Interviewer: The target is an RNA-binding S4 domain-containing protein from Actinomycetota: MTSEPVIEVPIHDDAIRLGQLLKLSGVVEDGAEARELIQTGRVSVDGEVETRRAHQVAPGSRVELPGVVLTVVHAGTES

The starting nanobody, numbered sequentially along its chain, is: QVQLVESGGGLVQPGRSLRLSCAASGYDVSVKIRAWYRQAPGKQRELVASISLYGSTKYADSVKGRFTISRDNGKNTVYLQMNSLKPEDTAVYYCNVRHSPYWGQGTQVTVSS

Structure prediction before any mutation:
């Protein structure tokens, strides 16, 4: 338990709203839980605390929550 | 590899209690939403309760006030305490993570006189 789990979250667009990212990750129950985590300052994007759930996050970003790290990647849907 | 093991089912009389366990192994499974589903013969699988890593919960209306979901992150285990059981609660209960297509064998709960 010395390192936190890292979850890759593939997105189809060039960016995703932070609140939607948290929901897509499968870590939070719903938008209300995502909003609470974000607005209470428990989420950072690329090392900086982010309190706006509408903040756009692009592939390559690292998003940290208590107990888990999300890495945003571009979905491999192209053939 | 997703490794979720349900246990704790059995045959009980109406009004009694059971506690189901969902033990997980697997790095990324430990932090995802864990949920209990149930499927009675001839019916569709339905959500019973869910819990996030941070303790946020949801319940089906049919079990509110009788069932309690809880999480022990140190043991990577989720529990479903089922009180005041009714014959209508008879089903196979499955534990899964949100958005996973993978299902285990489940654990049978039978509530009958």
């Amino acid at each position: 338990m010395t390192s936190e789990p890292v979850i890759e979250v593939p997105i189809h667009d060039d960016a995703i709203r932070l609140g939607q990212l948290l929901k897509l990750s499968g870590v939070v129950e719903d938008g209300a839980e995502a909003r609470e985590l974000i607005q209470t300052g428990r989420v950072s994007v690329d090392g900086e605390v982010e309190t706006r759930r509408a903040h756009q996050v692009a592939p390559g970003s690292r998003v940290e929550l208590p107990g888990v790290v999300l890495t945003v990647v571009h979905a491999g849907t192209e053939s | 590899q997703v490794q979720l093991v349900e246990s704790g089912g059995g045959l009980v009389q109406p009004g009694r209690s059971l506690r189901l366990s969902c033990a997980a192994s697997g790095y990324d499974v430990s932090v995802k939403i864990r949920a209990w589903y149930r499927q009675a013969p001839g019916k569709q699988r339905e959500l019973v309760a869910s819990i996030s890593l941070y303790g946020s919960t949801k319940y089906a209306d049919s079990v509110k006030g009788r069932f309690t979901i809880s999480r022990d992150n140190g043991k990577n285990t989720v529990y479903l305490q089922m009180n005041s059981l009714k014959p209508e609660d008879t089903a196979v209960y499955y534990c899964n993570v949100r958005h996973s297509p993978y299902w285990g064998q489940g654990t049978q709960v039978t509530v009958s006189s």

Designer: All structures and binding changes here come from computed predictions, not measurements.

Interviewer: Up, down or flat: how does the binder variant with p.Tyr27Lys and p.Arg98Asn affect binding?

Designer: Up, by prediction, so it becomes the running best. The contacts don't explain why. In CDR1, Lys27 gives up the tyrosine's hold on target Glu4 and Pro5 and only grazes Val6. In CDR3, Asn98 loses the salt bridge and hydrogen bond to target Glu29.

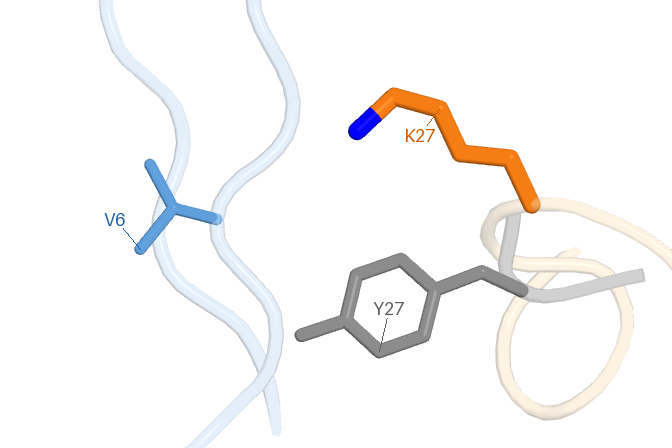
Binder p.Tyr27Lys near target Val6, with the old binder laid onto the new pose, the old side chain gray, the new orange and the target blue. The close-ups each come from a single predicted structure, whose polar contacts are dashed; the text follows the consensus of the predictions, so the two can differ.

Interviewer: Would adding p.Val31Ala, p.Ser50Gly, p.Ile51Leu and p.Ser56Asn improve on the running best?

Designer: No, a large predicted setback, with no reliable binding pose. Trimming binder Val31 may cost its hydrophobic packing against target Pro5, Val27 and Val68, and glycine lacks the hydroxyl that binder Ser50 offers target Glu29.

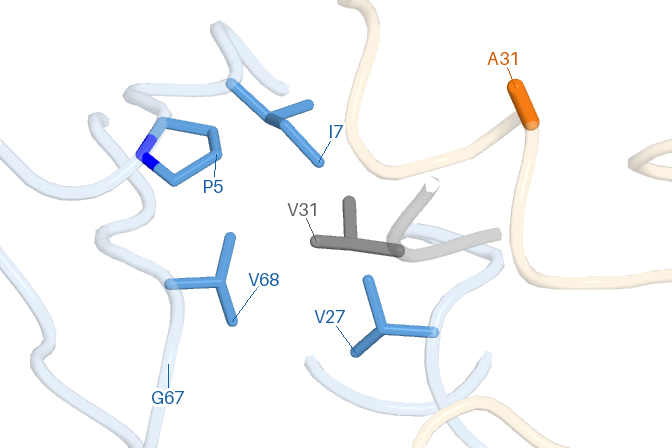
Binder p.Val31Ala, laid onto the earlier pose, near target Pro5, Val27 and Val68.

Interviewer: Suppose p.Ile33Val and p.Asn98Lys are introduced. What happens to binding?

Designer: It is expected to improve, and both mutations carry forward. Binder Val33 keeps the backbone hydrogen bond with target Gly26 and still rests against Val28 and Glu29. Binder Lys98 reaches the backbone of target Val28 and Glu29, whose carbonyls suit its amine. Binder Ile51 and His99 also gain hydrogen bonds, though neither mutation can be credited alone.

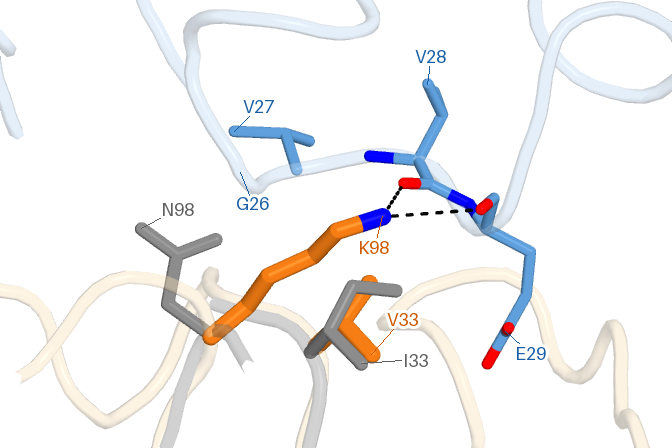
Binder p.Ile33Val and p.Asn98Lys along target Gly26 to Glu29.

Interviewer: Verdict on p.Lys32Asn with p.Ser50Asp?

Designer: Strongly detrimental in the prediction, which cannot place the binder with confidence. Binder Lys32 otherwise lies against target Ile7 and Gly26. Asparagine may be too short for that, while Asp50 would bring a negative charge up to target Glu29.

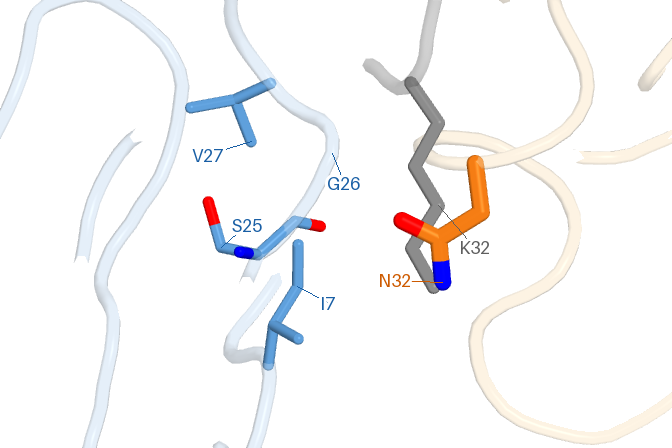
Binder p.Lys32Asn beside target Ile7 and Gly26.

Interviewer: How do p.Asp28Phe, p.Ser52Thr, p.Tyr54Pro and p.Thr57Val alter recognition of the target?

Designer: Predicted recognition worsens sharply, and the pose is uncertain. In the running best, CDR2's Tyr54 nestles among target Val27, Glu33, Leu37 and Pro66, hydrogen bonding to the Pro66 backbone. Proline has neither that reach nor the hydroxyl, making it a plausible culprit.

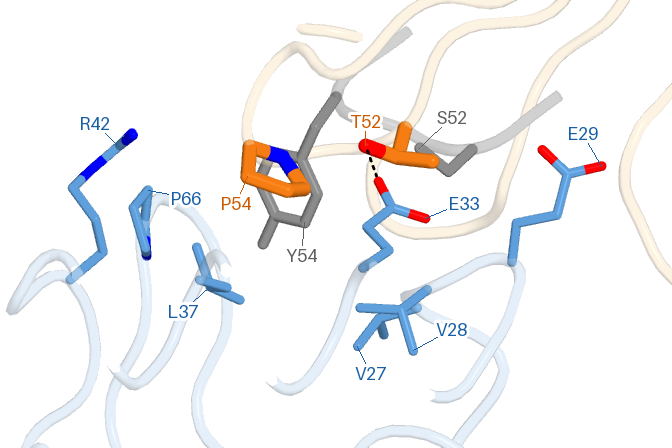
Binder p.Tyr54Pro and p.Ser52Thr near target Glu33, Leu37 and Pro66.

Interviewer: Up, down or flat for p.Val33Ala with p.Tyr54Trp?

Designer: Far down, as modelled. Binder Ala33 keeps its backbone bond but loses the packing against target Val28 and Glu29. Binder Trp54 trades target Glu33 for Leu65 and Val68, so new hydrophobic contact is not enough to rescue this pair.

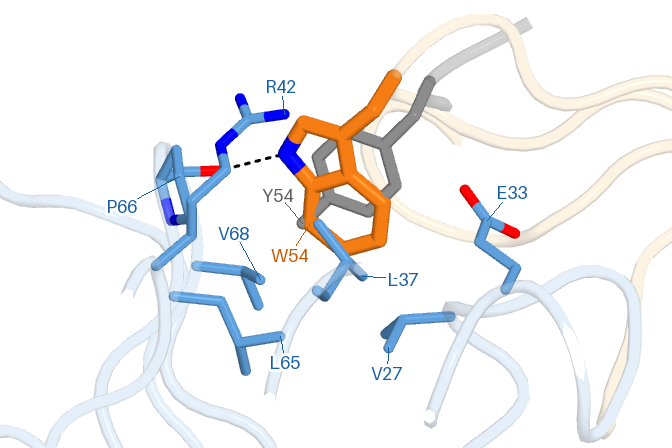
Binder p.Tyr54Trp among target Leu37, Leu65, Pro66 and Val68.

Interviewer: Would a variant with p.Asp28Pro, p.Ile51Val, p.Tyr54Lys and p.Ser56Ile be an improvement?

Designer: No, a major predicted setback, without a dependable pose. Binder Lys54 would put a charge where the aromatic ring meets a largely hydrophobic patch, and Ile56 would set a greasy group beside target Glu29 and Glu33. Either could contribute.

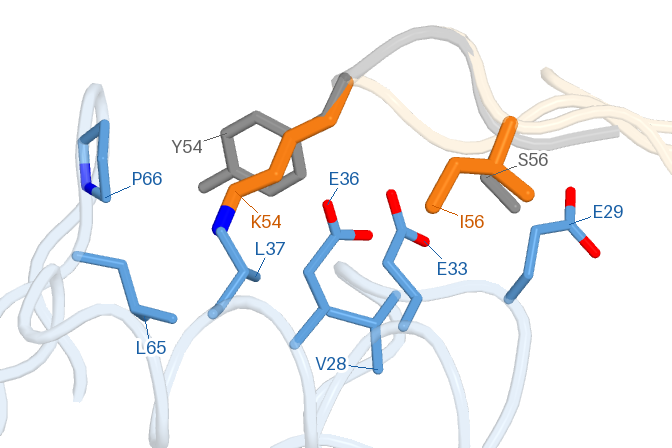
Binder p.Tyr54Lys and p.Ser56Ile, laid onto the earlier pose, near target Glu29, Glu33 and Leu37.

Interviewer: Suppose the binder takes p.Ser56Gly and p.His99Tyr. What then?

Designer: Little change is predicted, so the running best stays. Binder Gly56 exchanges the serine's packing for a backbone hydrogen bond to target Glu33. In CDR3, Tyr99 bonds to the backbone of target Lys23 instead of Leu24, and leans on Leu24 and Gly26. The gains and losses may cancel.

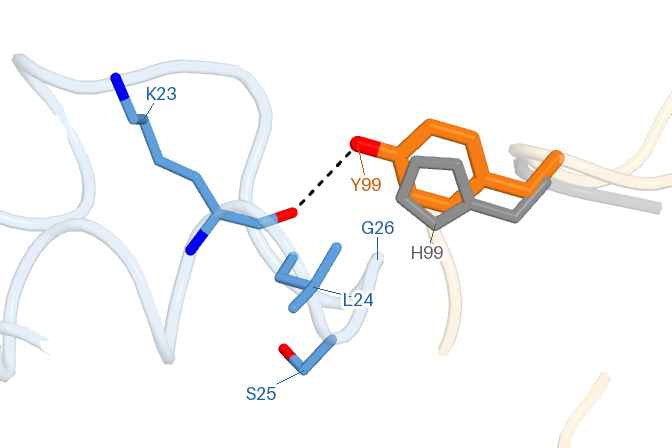
Binder p.His99Tyr beside target Lys23, Leu24 and Gly26.

Interviewer: Verdict on p.Lys27Tyr, p.Asp28Gly, p.Ile51Thr and p.Lys98Arg?

Designer: Highly beneficial by prediction, and this is the new running best. Binder Tyr27 lies against target Pro5 and bonds to the Val6 backbone, while binder Arg98 forms a salt bridge with target Glu29. Binder Gly28 and Thr51 give up contacts with target Ile7 and Glu29, respectively, but binder Tyr54 extends to target Val28 and Leu65. Tyr27 and Arg98 are the starting residues, whose joint replacement is favored in the starting design, so their value may depend on their surroundings.

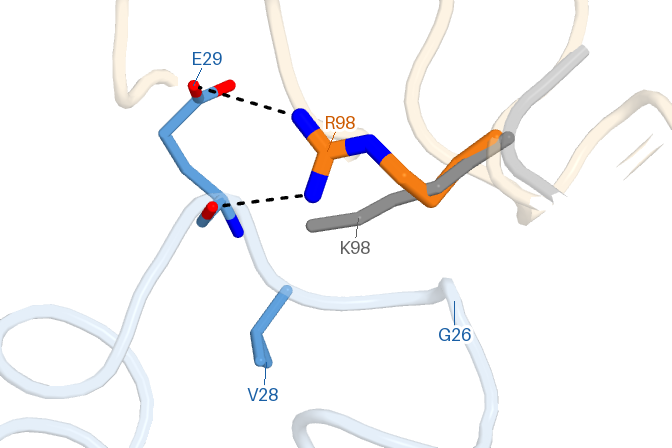
Binder p.Lys98Arg beside target Gly26, Val28 and Glu29.

Interviewer: How do p.Tyr27Asn, p.Thr51Tyr, p.Tyr54Phe and p.Lys58Phe change recognition?

Designer: It is predicted to worsen greatly, with no settled pose. Binder Phe54 lacks the hydroxyl that bonds to target Pro66, and binder Phe58 cannot keep the salt bridge to target Asp30. The ring against target Pro5 goes too, so the cause may be shared.

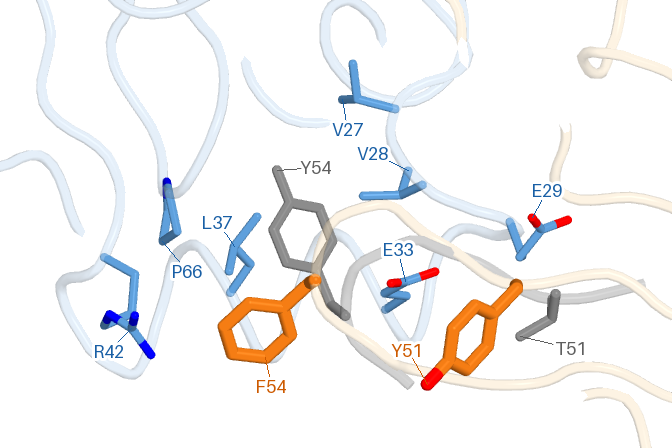
Binder p.Tyr54Phe and p.Thr51Tyr near target Glu29, Leu37 and Pro66.

Interviewer: Up, down or flat with p.Val33Pro and p.Leu53Ile?

Designer: Steeply down in the prediction. Binder Pro33 still packs, but it has no amide hydrogen, and the backbone bond with target Gly26 disappears. Binder Arg98 also loses its bond to the target's Glu29 backbone. Binder position 53 only brushes target Pro66 either way, so proline seems the likelier cause.

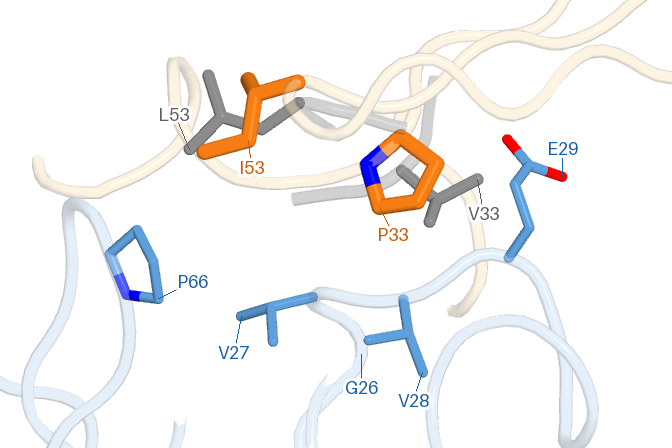
Binder p.Val33Pro and p.Leu53Ile with target Gly26 to Glu29 and Pro66.

Interviewer: Would p.Ser30Val, p.Val31Phe, p.Ser50Glu and p.His99Gln give us a better binder?

Designer: No, a severe predicted setback, and the placement is unreliable. Binder Phe31 may be too bulky for the valine's spot against target Pro5 and Val68. Binder Glu50 would face the like charge of target Glu29, where serine makes a hydrogen bond.

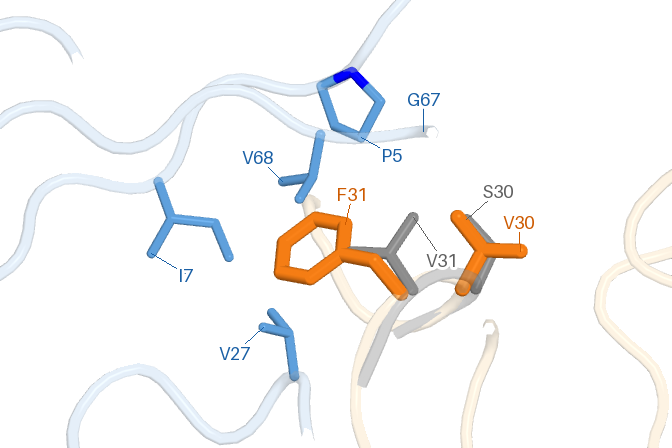
Binder p.Val31Phe and p.Ser30Val near target Pro5, Ile7 and Val68.

Interviewer: Suppose p.Gly28Ser and p.Arg98Tyr go in. What happens to binding?

Designer: It is expected to weaken a great deal. Binder Ser28 gains contact with target Ile7, and binder Tyr98 still hydrogen bonds to target Glu29, but the salt bridge is gone. Lost charge may matter here, though the earlier gain with neutral Asn98 argues against a general rule.

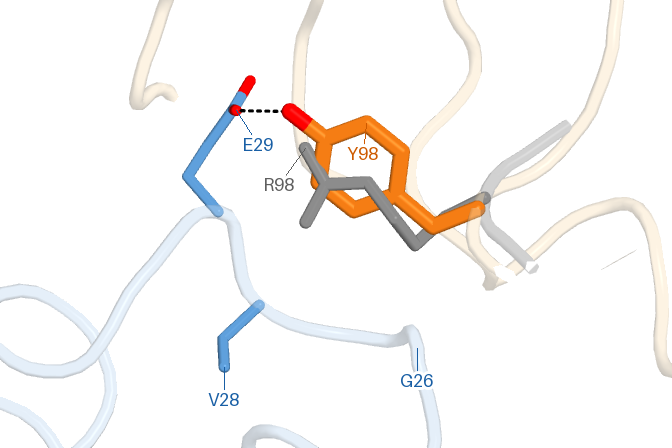
Binder p.Arg98Tyr near target Gly26, Val28 and Glu29.

Interviewer: Verdict on p.Val33Ala with p.Gly55His?

Designer: Very detrimental, as computed. Binder Ala33 again loses the packing against target Val28 and Glu29, while binder His55 finds no steady partner and neighbouring Ser56 loses its bond to target Glu33. Both Ala33 variants fare badly, suggesting alanine is too small, although neither isolates it.

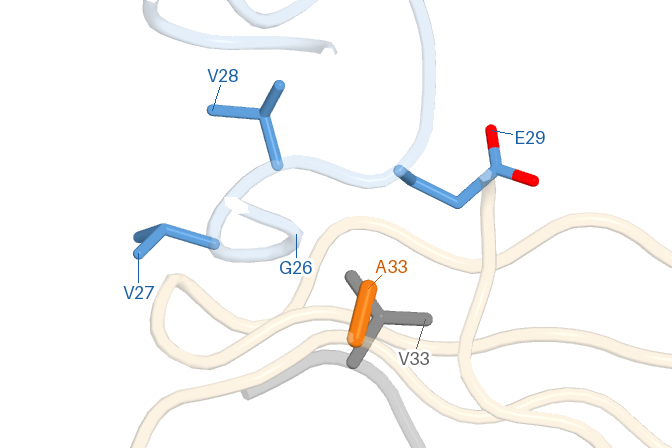
Binder p.Val33Ala along target Gly26 to Glu29.

Interviewer: How do p.Ser50Arg and p.Tyr54Val affect recognition?

Designer: Modelled recognition is far worse, and no trustworthy pose emerges. Binder Val54 probably cannot span the tyrosine's patch around target Leu37 and Pro66. Binder Arg50 complements target Glu29 in charge, but may not fit where serine does.

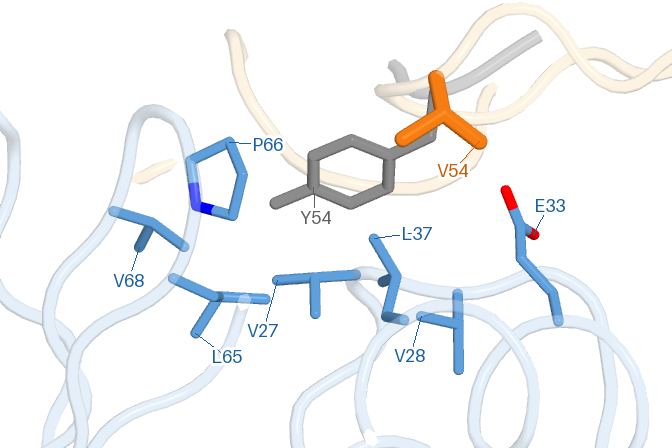
Binder p.Tyr54Val among target Val27, Leu37, Leu65 and Pro66.

Interviewer: Up, down or flat for p.Gly28Asp, p.Ser30Arg, p.Val31Glu and p.Lys58Arg?

Designer: A long way down, by prediction, although the contacts largely persist and offer little explanation. Binder Arg58 forms salt bridges with target Glu29 and Asp30, and binder positions 28 and 30 stay peripheral. Binder Glu31 still meets target Pro5 and Val68, where burying a charge may be costly.

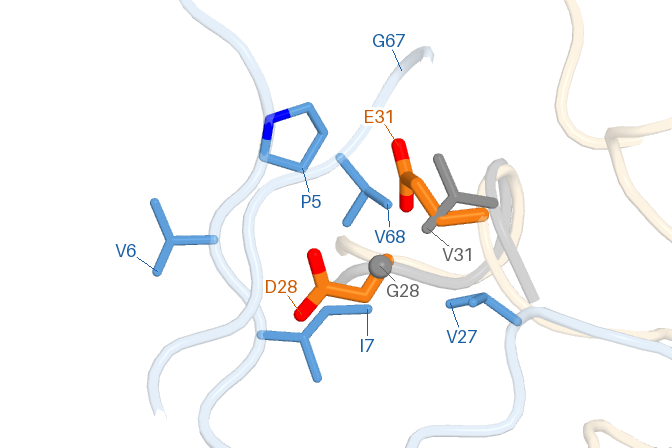
Binder p.Val31Glu and p.Gly28Asp near target Pro5, Val6 and Val68.

Interviewer: Would p.Val33Asp, p.Ser50Thr, p.Lys58Arg and p.Arg98Ser beat the running best?

Designer: No, a heavy predicted setback, leaving the pose in doubt. Binder Asp33 would put an acid where valine touches target Val28 and Glu29, just as binder Ser98 removes a positive partner for that glutamate. Repulsion is a reasonable guess.

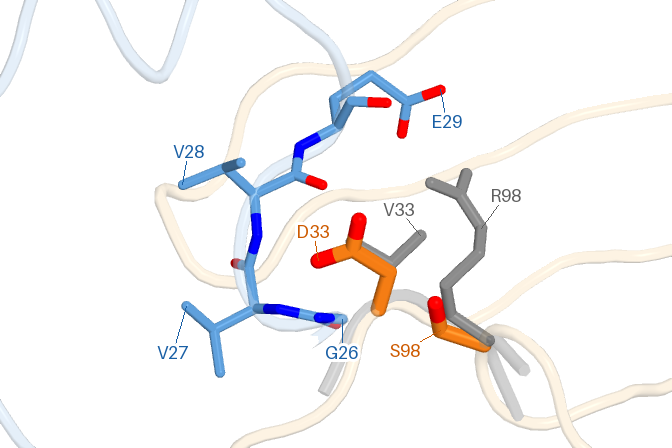
Binder p.Val33Asp and p.Arg98Ser, laid onto the earlier pose, along target Gly26 to Glu29.

Interviewer: Suppose p.Lys32Asp and p.Ser52Glu are introduced. What follows?

Designer: Binding is expected to weaken drastically, with no convincing pose. Binder Glu52 replaces a hydrogen bond donor to target Glu33 with a like charge, and binder Asp32 lacks the long chain that lies against target Ile7 and Gly26. Both plausibly hurt.

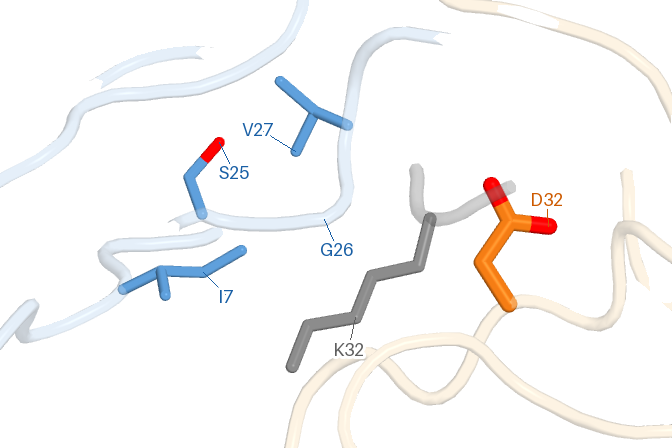
Binder p.Lys32Asp, laid onto the earlier pose, near target Ile7 and Gly26.

Interviewer: Verdict on p.Tyr27Trp with p.Lys58Arg?

Designer: Detrimental in the prediction. Binder Trp27 loses the packing against target Pro5 and the bond to Val6. Binder Arg58 moves its salt bridge from target Asp30 to Glu29, and binder His99 lets go of target Leu24. Similar chemistry apparently does not ensure a similar fit.

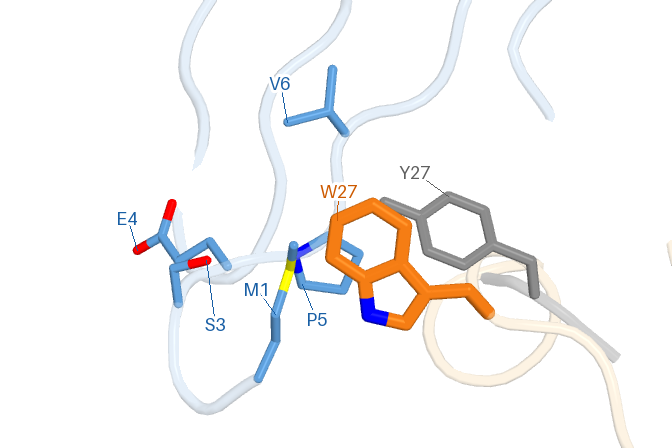
Binder p.Tyr27Trp near target Glu4, Pro5 and Val6.

Interviewer: Which design is best overall?

Designer: The one carrying p.Asp28Gly, p.Ile33Val and p.Ile51Thr relative to the start. It has a confidently modelled interface and is predicted to bind far better than the starting nanobody: QVQLVESGGGLVQPGRSLRLSCAASGYGVSVKVRAWYRQAPGKQRELVASTSLYGSTKYADSVKGRFTISRDNGKNTVYLQMNSLKPEDTAVYYCNVRHSPYWGQGTQVTVSS

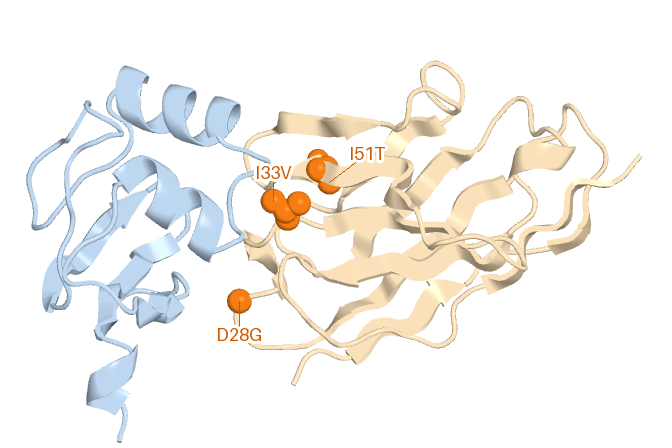
The final complex, with the target pale blue, the binder pale orange and side chains that differ from the start as orange spheres.

Interviewer: What does this target want from a binder?

Designer: The predictions favor a binder that grips the target's Gly26 to Glu29 stretch and covers the hydrophobic surface beside it. Because the mutations come in groups, each preference is an inference.

In CDR1, they favor valine at 33, which combines a backbone bond to target Gly26 with compact packing. Tyrosine at 27 and valine at 31 cover target Pro5, and lysine at 32 lies along target Ile7.

In CDR2, they favor tyrosine at 54, with its ring against target Val27, Leu37 and Leu65 and its hydroxyl on the Pro66 backbone. The target's acidic Glu29, Asp30 and Glu33 are met by small serines at binder positions 50, 52 and 56, lysine at 58 and, in the final setting, arginine at 98 in CDR3.

They disfavor variants that put acids at binder positions 31 to 33, 50 or 52, place proline or alanine at 33, or replace Tyr54, even with another aromatic residue.